A binder for this site on an amino acid ABC transporter substrate-binding protein from Alphaproteobacteria faces a mixed surface. Oily side chains lie among lysines, arginines and exposed backbone, so covering the nonpolar parts risks cutting polar groups off from water without offering them a new partner.

Target sequence: MKKLKKYFFWLVFTAFSLCVLNPLQAADYKVAVTLSSVPFSYKNDQGQLVGFNVDIAQEICKRLKVSCEIIPIRFSNILTKVHQAEIDFALSNMLKTPERLAKAAFTIPYWRSTSSFVGPVEYSFGSIKRVIATEKICAVQTSRQLGYLQNKSIADERLVVTKTGNDTIAAMKEGRCTLYLLPTMQSFSFLQSDAGRGYGYLGKPIFDKGLGGDVHMIVRPDRPELLKQINDVLKSIIEDGTHNEITKRYFPIGIL

Starting minibinder: MKEKLKKKLKKKLKKALKFYKEQGFVPSNQLKIKIDDKTIVVWAYKLRGKLRATVWIDDDEDDPFVSYELTDDVDSDASIIVDALLP

Computed backbone of the complex, before any changes:
């Protein structure tokens, strides 16, 4: 028994020493993406962080020849963390506003957002104005899409307010609303699926009135050289076709 | 004069339809064609191998002028749209 305890002590000591010889290295940059934002940044079924914004962030860091820690962060916290330099830059699908420009630097655009109505495909042959005037419409709570519909003087009992984009799609399929208004690219994933059969986009993609625009990365405001480096790399990613290759993994094409 | 305009419009539409057929979807970039004081808007998307194009006569108009499920024949598809726009 004494000899066996002695060998057990040496084995434990050796194993502990090997763990101590593998120090953690800090990344050069911390990069935020939006928590649970399909298909831009989300965890897949294996718990891996994936999406369009994750792939763009990885390509930027590769071309900058730096290591990056890519961190999913709740959207409401991202601007503050970038402003306070807790995060070096973020891919959070952010539109420019005067308030945001006061807190962070904005890159050149790397894609363009729009919003679209989606409903039964037979409505694509009729008046969208009449459909909006008479039917129940789903939109996400506190979304820019809901605000747009409220500004159209649609009766509150015809607005079906949901918690998420997935809840919105489910609500329409359950018959709680006839159509919905979501970001165009979020709806495309649904429409490509088997569950999307018999549905389609209704009317034009809506770019204005807070429903779309140029989407930028944001950068900590105290590092103008980092902003320039990211812009130069992003321009090269767009010009050499790599942006298009990454886009095709998540979208049909042409979000820029 | 009218036939010259039809030919020019058809050429621009064929280019746009070929682009959408090859690319599948351009959600943020509507193709705009100016004719006189109007802007013709063309937007298309491809779902499960089927391309659908929608045309508006005026950029401010919410209601589509026409909506077609396109064929494999871009020349014929463009002719149908031109004939509807300039009868």

All structures and binding changes here come from a prediction model's assessment of each variant, not from measurement. Each variant is compared with the parent, the best design so far. The binder has 87 residues, and every residue numbered above 100 belongs to the target.

## Variant 1: Leu47Trp

Problem: Leu47, on the binder's second strand, packs against the target's Phe188, Leu191 and Gln192. What does Leu47Trp do here?

Solution: Computed binding goes down, and the parent stays. The model cannot place the variant with confidence, so its contacts are unknown. A rigid double ring may be too bulky for the space leucine fills.

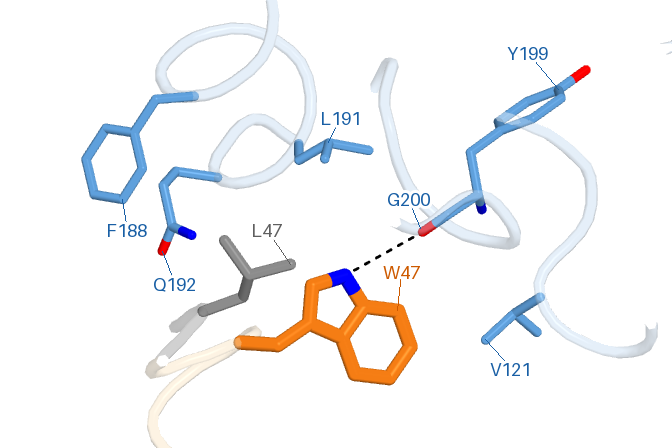
Leu47Trp near Phe188, Leu191 and Gln192, with the old side chain gray, the new one orange and target residues blue. These views use one predicted model apiece and draw its polar contacts as dashes; the discussion ignores those that don't recur across predictions.

## Variant 2: Val26Ala

Problem: Loop residue Val26 only grazes the target's Ile253. How does trimming it with Val26Ala affect binding?

Solution: Predicted affinity is essentially unchanged, so valine stays. Alanine grazes Ile253 too, suggesting that the two extra carbons contribute little.

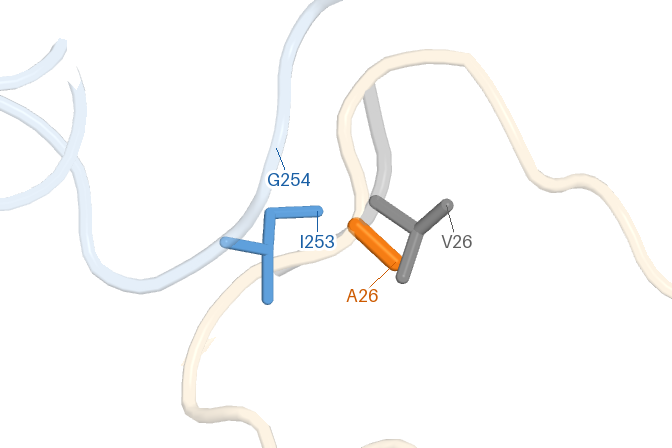
Val26Ala beside the target's Ile253 and Gly254.

## Variant 3: Leu47Phe

Problem: Leu47Phe puts a single ring where leucine meets Phe188, Leu191 and Gln192. How does it fare?

Solution: The variant is predicted to bind more weakly and is dropped. Again no reliable pose emerges. Both aromatic replacements are hydrophobic, so the likely difficulty is size or shape: a flat ring cannot mimic leucine's branched tip.

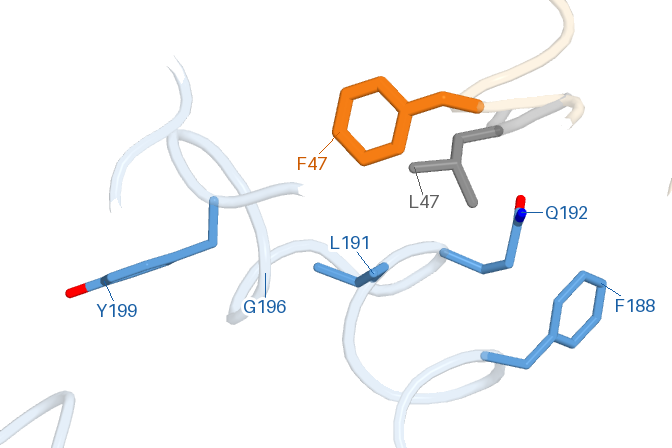
Leu47Phe with the target's Phe188, Leu191 and Gln192.

## Variant 4: Ala84Gly

Problem: Ala84, in the binder's second helix, makes no lasting contact with the target. What follows from Ala84Gly?

Solution: The change is expected to enhance affinity greatly, and this variant becomes the parent. Gly84 only brushes Phe125, but the binder shifts on the target. Binder Phe25 trades Met185 and Phe188 for Ile253, Pro27 leaves Met185, and Thr54 and Trp56 gain packing on Gly203 and Pro205, respectively. Losing a methyl group may let the helix settle differently near Phe125, though glycine's own contact does not explain so large a gain.

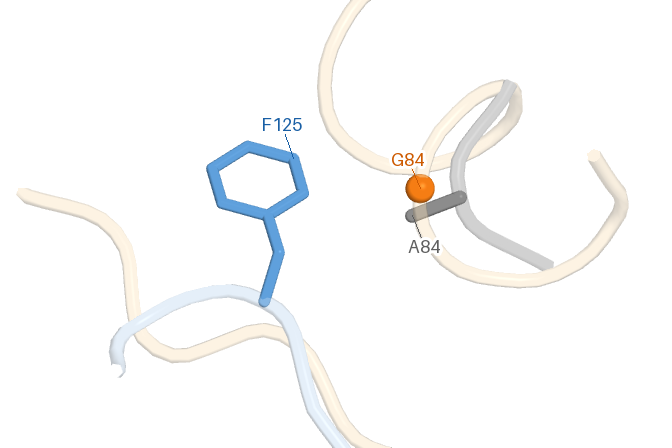
Ala84Gly near the target's Phe125, with the old binder laid onto the new pose.

## Variant 5: Tyr45Glu

Problem: Tyr45, on the second strand, packs against the target's Tyr201 and hydrogen-bonds to its backbone. What happens with Tyr45Glu?

Solution: Computed binding goes down sharply, and tyrosine is kept. No dependable pose is found. Glutamate probably pays heavily for bringing a charge, which needs water or a partner, onto a largely nonpolar patch.

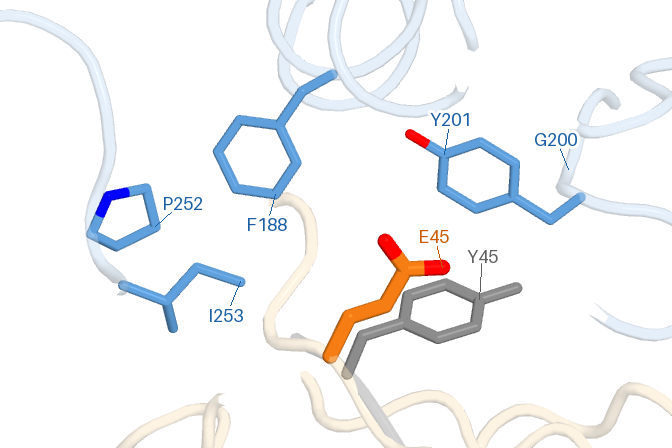
Tyr45Glu among the target's Phe188, Tyr201, Pro252 and Ile253.

## Variant 6: Ser28His

Problem: Loop residue Ser28 lightly touches the target's Gly254. What does the larger side chain of Ser28His bring?

Solution: Computed binding holds level, and the parent stands. Histidine makes the same faint contact, so its ring apparently finds neither a useful surface nor an obstacle.

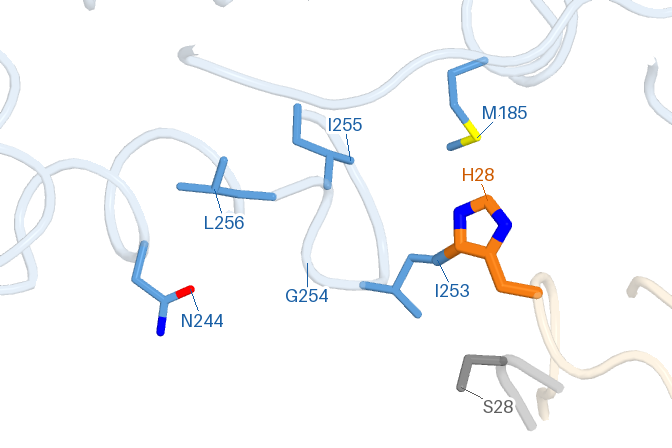
Ser28His near the target's Ile253, Gly254, Ile255 and Leu256.

## Variant 7: Pro64Arg

Problem: Pro64, on the fourth strand, just brushes the target's Gly126 and Ser127. What is the effect of Pro64Arg?

Solution: This variant is predicted to bind more tightly and takes over as parent, carrying Ala84Gly/Pro64Arg. Arginine touches the same pair just as lightly, and the differences lie elsewhere. Binder Arg52 gains a hydrogen bond to Ser124, the Glu61 backbone bonds to Lys129, and Asp63 packs on Lys129, while the Lys46 backbone loses its bond to Gln192. Removing proline's ring may free the strand and preceding loop to fit better, although a role for arginine's charge cannot be excluded.

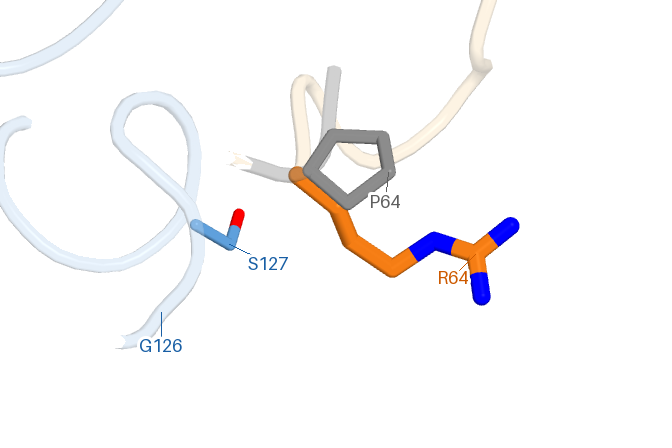
Pro64Arg next to the target's Gly126 and Ser127.

## Variant 8: Gln30Asn

Problem: In the parent, loop residue Gln30 makes glancing contact with the target's Pro205. What comes of shortening it with Gln30Asn?

Solution: Expected affinity is about the same, so glutamine remains. Asparagine has no steady contact. Elsewhere, Val26 gains packing on Ile253 and Lys46 regains its bond to Gln192, while Phe25 loses Thr247, Ile253 and Gly254. The touch on Pro205 seems dispensable.

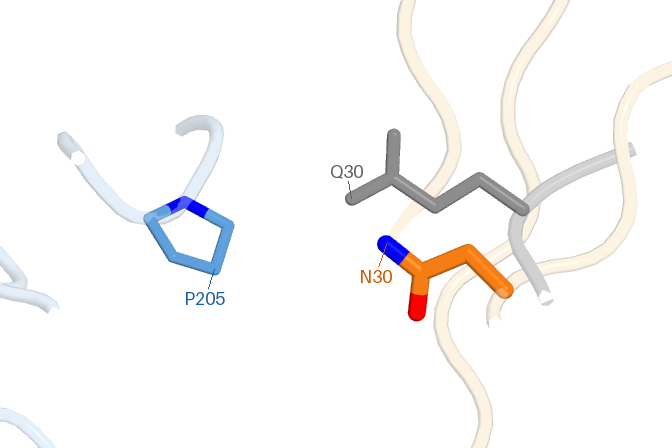
Gln30Asn near the target's Pro205.

## Variant 9: Phe65Thr

Problem: Phe65, on the fourth strand, packs against the target's Ser124, Gly126, Ser127, Ile128, Leu202 and Gly203, and forms a backbone-to-backbone hydrogen bond with Gly126. How does Phe65Thr compare?

Solution: Computed binding scarcely moves, and the parent is retained. Threonine keeps the backbone bond but packs only on Gly203. Meanwhile, binder Asp63 gains a salt bridge with Lys204, and Arg64 packs on Gly126. These gains may offset the missing ring, or the backbone pairing may matter more than the side chain.

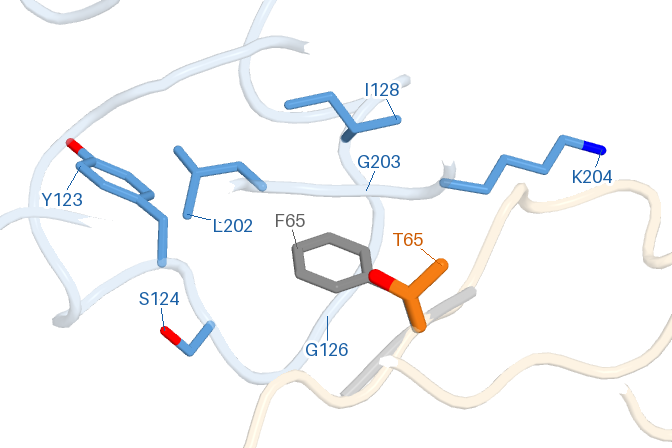
Phe65Thr among the target's Ser124, Gly126, Ile128, Leu202 and Gly203.

## Variant 10: Ser28Asp

Problem: In the current parent, Ser28 rests against Gly254, Ile255 and Leu256 at the end of the target chain. What does the negative charge of Ser28Asp do?

Solution: The variant is predicted to bind about as tightly and is not adopted. Aspartate keeps all three contacts, and the Lys46 bond to Gln192 returns. This loop position is probably exposed enough for a charge to stay hydrated.

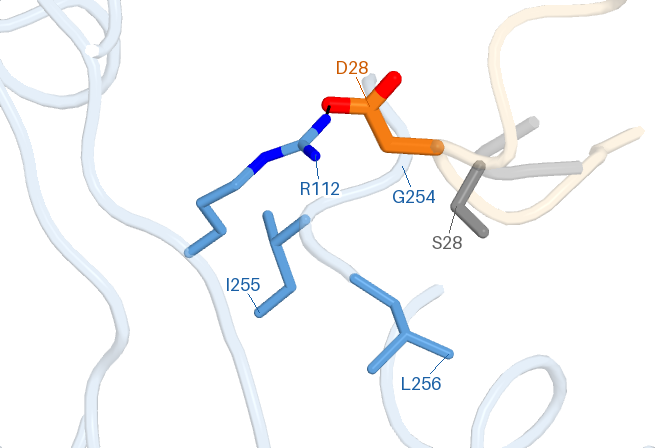
Ser28Asp with the target's Arg112, Gly254, Ile255 and Leu256.

## Variant 11: Val66Ala

Problem: Val66, on the fourth strand, packs against the target's Phe125. What results from Val66Ala?

Solution: Predicted affinity stays level, and valine is kept. Alanine still reaches Phe125, so a methyl group may suffice. Elsewhere, binder Tyr45 gains packing on Phe188, and Ser67 loses its hydrogen bond to the Tyr201 backbone.

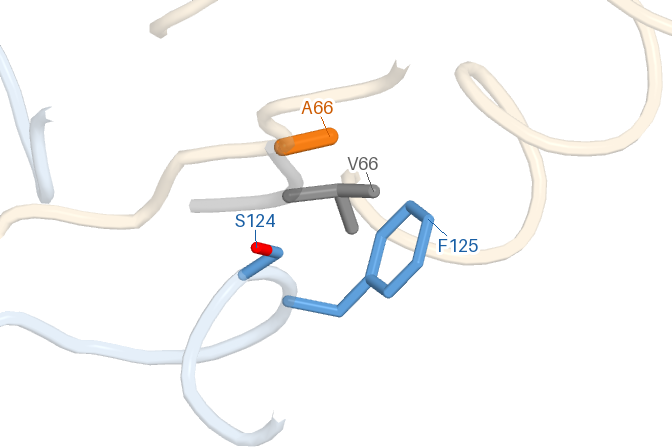
Val66Ala beside the target's Ser124 and Phe125.

## Variant 12: Arg52Met

Problem: Arg52, on the third strand, hydrogen-bonds to the target's Ser124. How does uncharged Arg52Met perform?

Solution: There is no clear change in computed binding, and arginine stays. Methionine makes no persistent contact. The lost bond seems worth little, perhaps because water can replace it, so it is unlikely by itself to explain the gain from Pro64Arg.

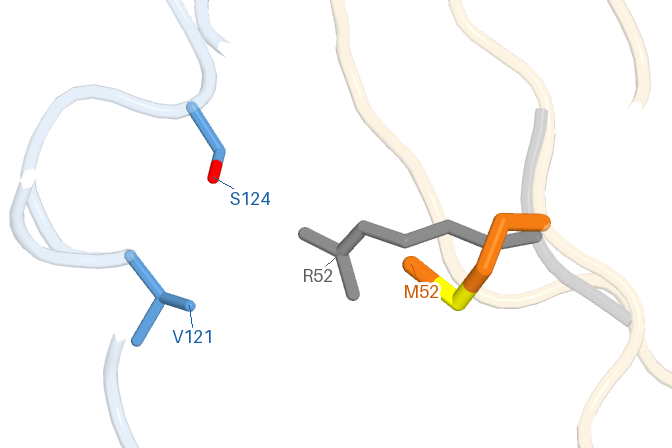
Arg52Met near the target's Val121 and Ser124.

## Variant 13: Val26Asn

Problem: The backbone of Val26 now hydrogen-bonds to that of the target's Gly254. What does polar Val26Asn do to binding?

Solution: Expected affinity remains similar, and the parent carries on. Asparagine merely skims Gly254. Phe25 loses packing on Thr247 and Gly254, Ser67 loses its bond to Tyr201, and Lys46 recovers its bond to Gln192. As with alanine earlier, this loop appears not to depend on valine.

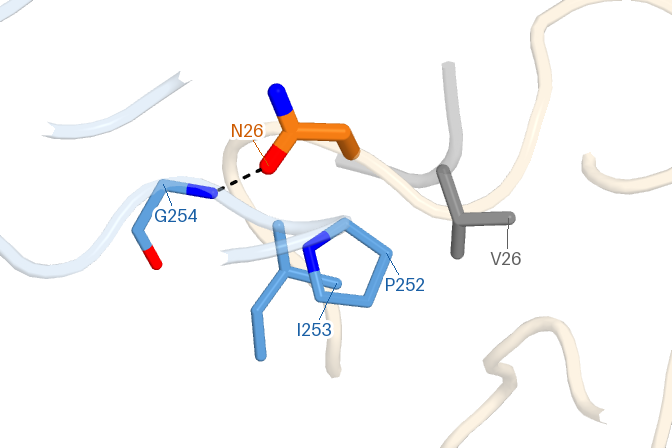
Val26Asn beside the target's Pro252, Ile253 and Gly254.

## Variant 14: Arg48Leu

Problem: Loop residue Arg48 hydrogen-bonds to the backbone of the target's Leu191, and its own backbone bonds to Gln192. It packs on Gln192 and Arg197, close to the latter's positive charge. What is the net effect of Arg48Leu?

Solution: Computed binding is about even, so Arg48 remains. Leucine preserves the packing and the Gln192 bond, while both the Leu191 bond and the pairing of like charges disappear. The loss and the relief may cancel.

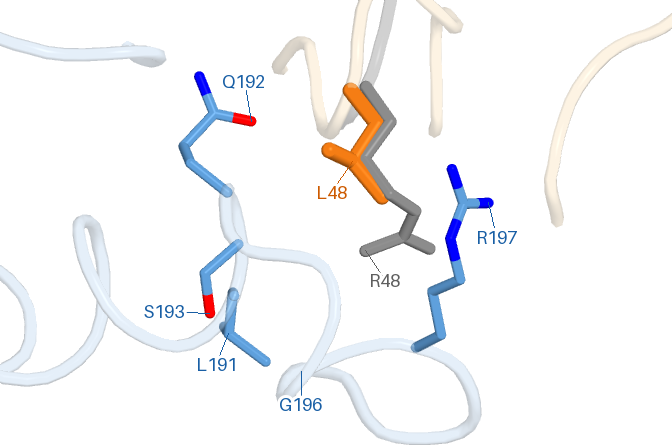
Arg48Leu with the target's Leu191, Gln192 and Arg197.

## Variant 15: Tyr45Met

Problem: In this parent, Tyr45 packs on the target's Tyr201 and Ile253. How does Tyr45Met fare?

Solution: The variant is predicted to bind about as well, and tyrosine stays. Methionine holds Tyr201 but not Ile253. Phe25 loses Thr247, Lys248 and Ile253, and Lys46 again bonds to Gln192. Set against glutamate, tried in an earlier parent, this suggests that an uncharged, hydrophobic side chain matters more than a ring.

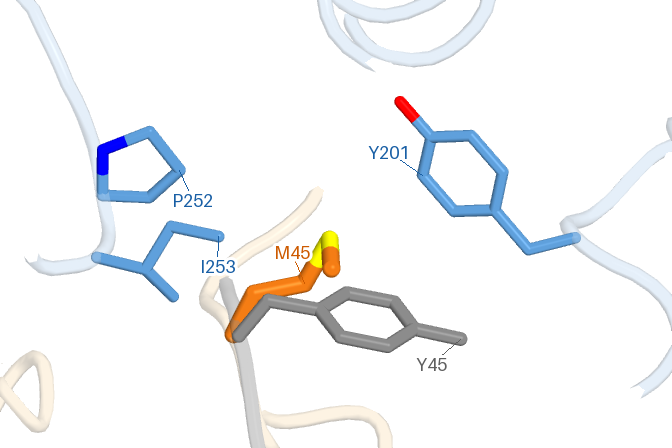
Tyr45Met near the target's Tyr201, Pro252 and Ile253.

## Variant 16: Phe65Tyr

Problem: Phe65 pairs with the backbone of the target's Gly126 and packs on Ile128, Leu202 and their neighbors. What does the hydroxyl of Phe65Tyr add?

Solution: Predicted affinity is little changed, and the parent is kept. Tyrosine retains the old contacts, packs on Tyr123 and hydrogen-bonds to its backbone. However, Glu61 and Asp63 lose their hold on Lys129, and Phe25 leaves Thr247, though Lys46 regains Gln192. The new bond may only repay the cost of taking the hydroxyl out of water.

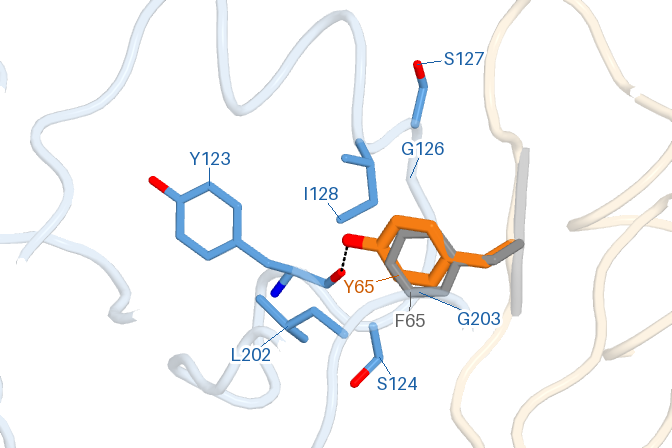
Phe65Tyr among the target's Tyr123, Gly126, Ile128 and Leu202.

## What the predictions favor

The best design is Ala84Gly/Pro64Arg, predicted to bind far more tightly than the start, with a confidently modelled interface.

Final sequence: MKEKLKKKLKKKLKKALKFYKEQGFVPSNQLKIKIDDKTIVVWAYKLRGKLRATVWIDDDEDDRFVSYELTDDVDSDASIIVDGLLP

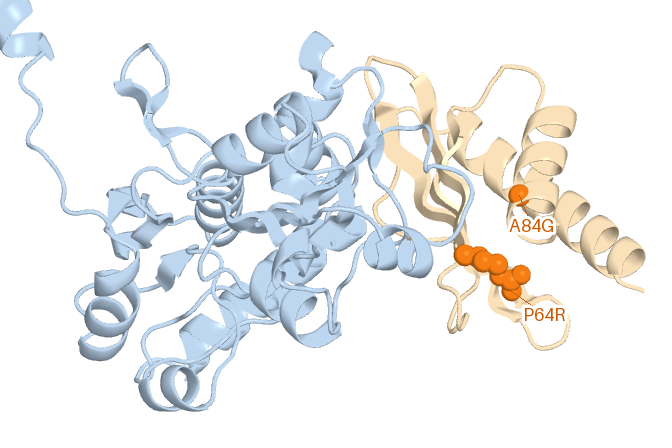
The whole final complex, with the target pale blue, the binder pale orange and the changed side chains as orange spheres.

In the model, binder residues 62 to 68 run along the target's Ser124 to Lys129, with backbone pairing at Asp63, Phe65 and Ser67. Val66, Tyr68 and Ile80 gather around Phe125. Trp43, Tyr45 and Trp56 cover Tyr201, Pro205 and Ile253 between them, Leu47 meets Leu191, and Phe25 lies against Thr247, Lys248 and Ile253. Several of these positions are never varied, so their individual importance is untested.

The predictions favor glycine at binder position 84 and arginine over proline at 64, apparently because of how the whole binder settles. They favor an uncharged, hydrophobic side chain at 45, either tyrosine or methionine, and leucine at 47. Positions 26, 28, 30, 48, 52, 65 and 66 accept the replacements tried, one at a time, and an extra hydrogen bond alone does not ensure a predicted gain. The changes to avoid are a negative charge at 45 and, at least in the starting pose, a bulky aromatic ring at 47.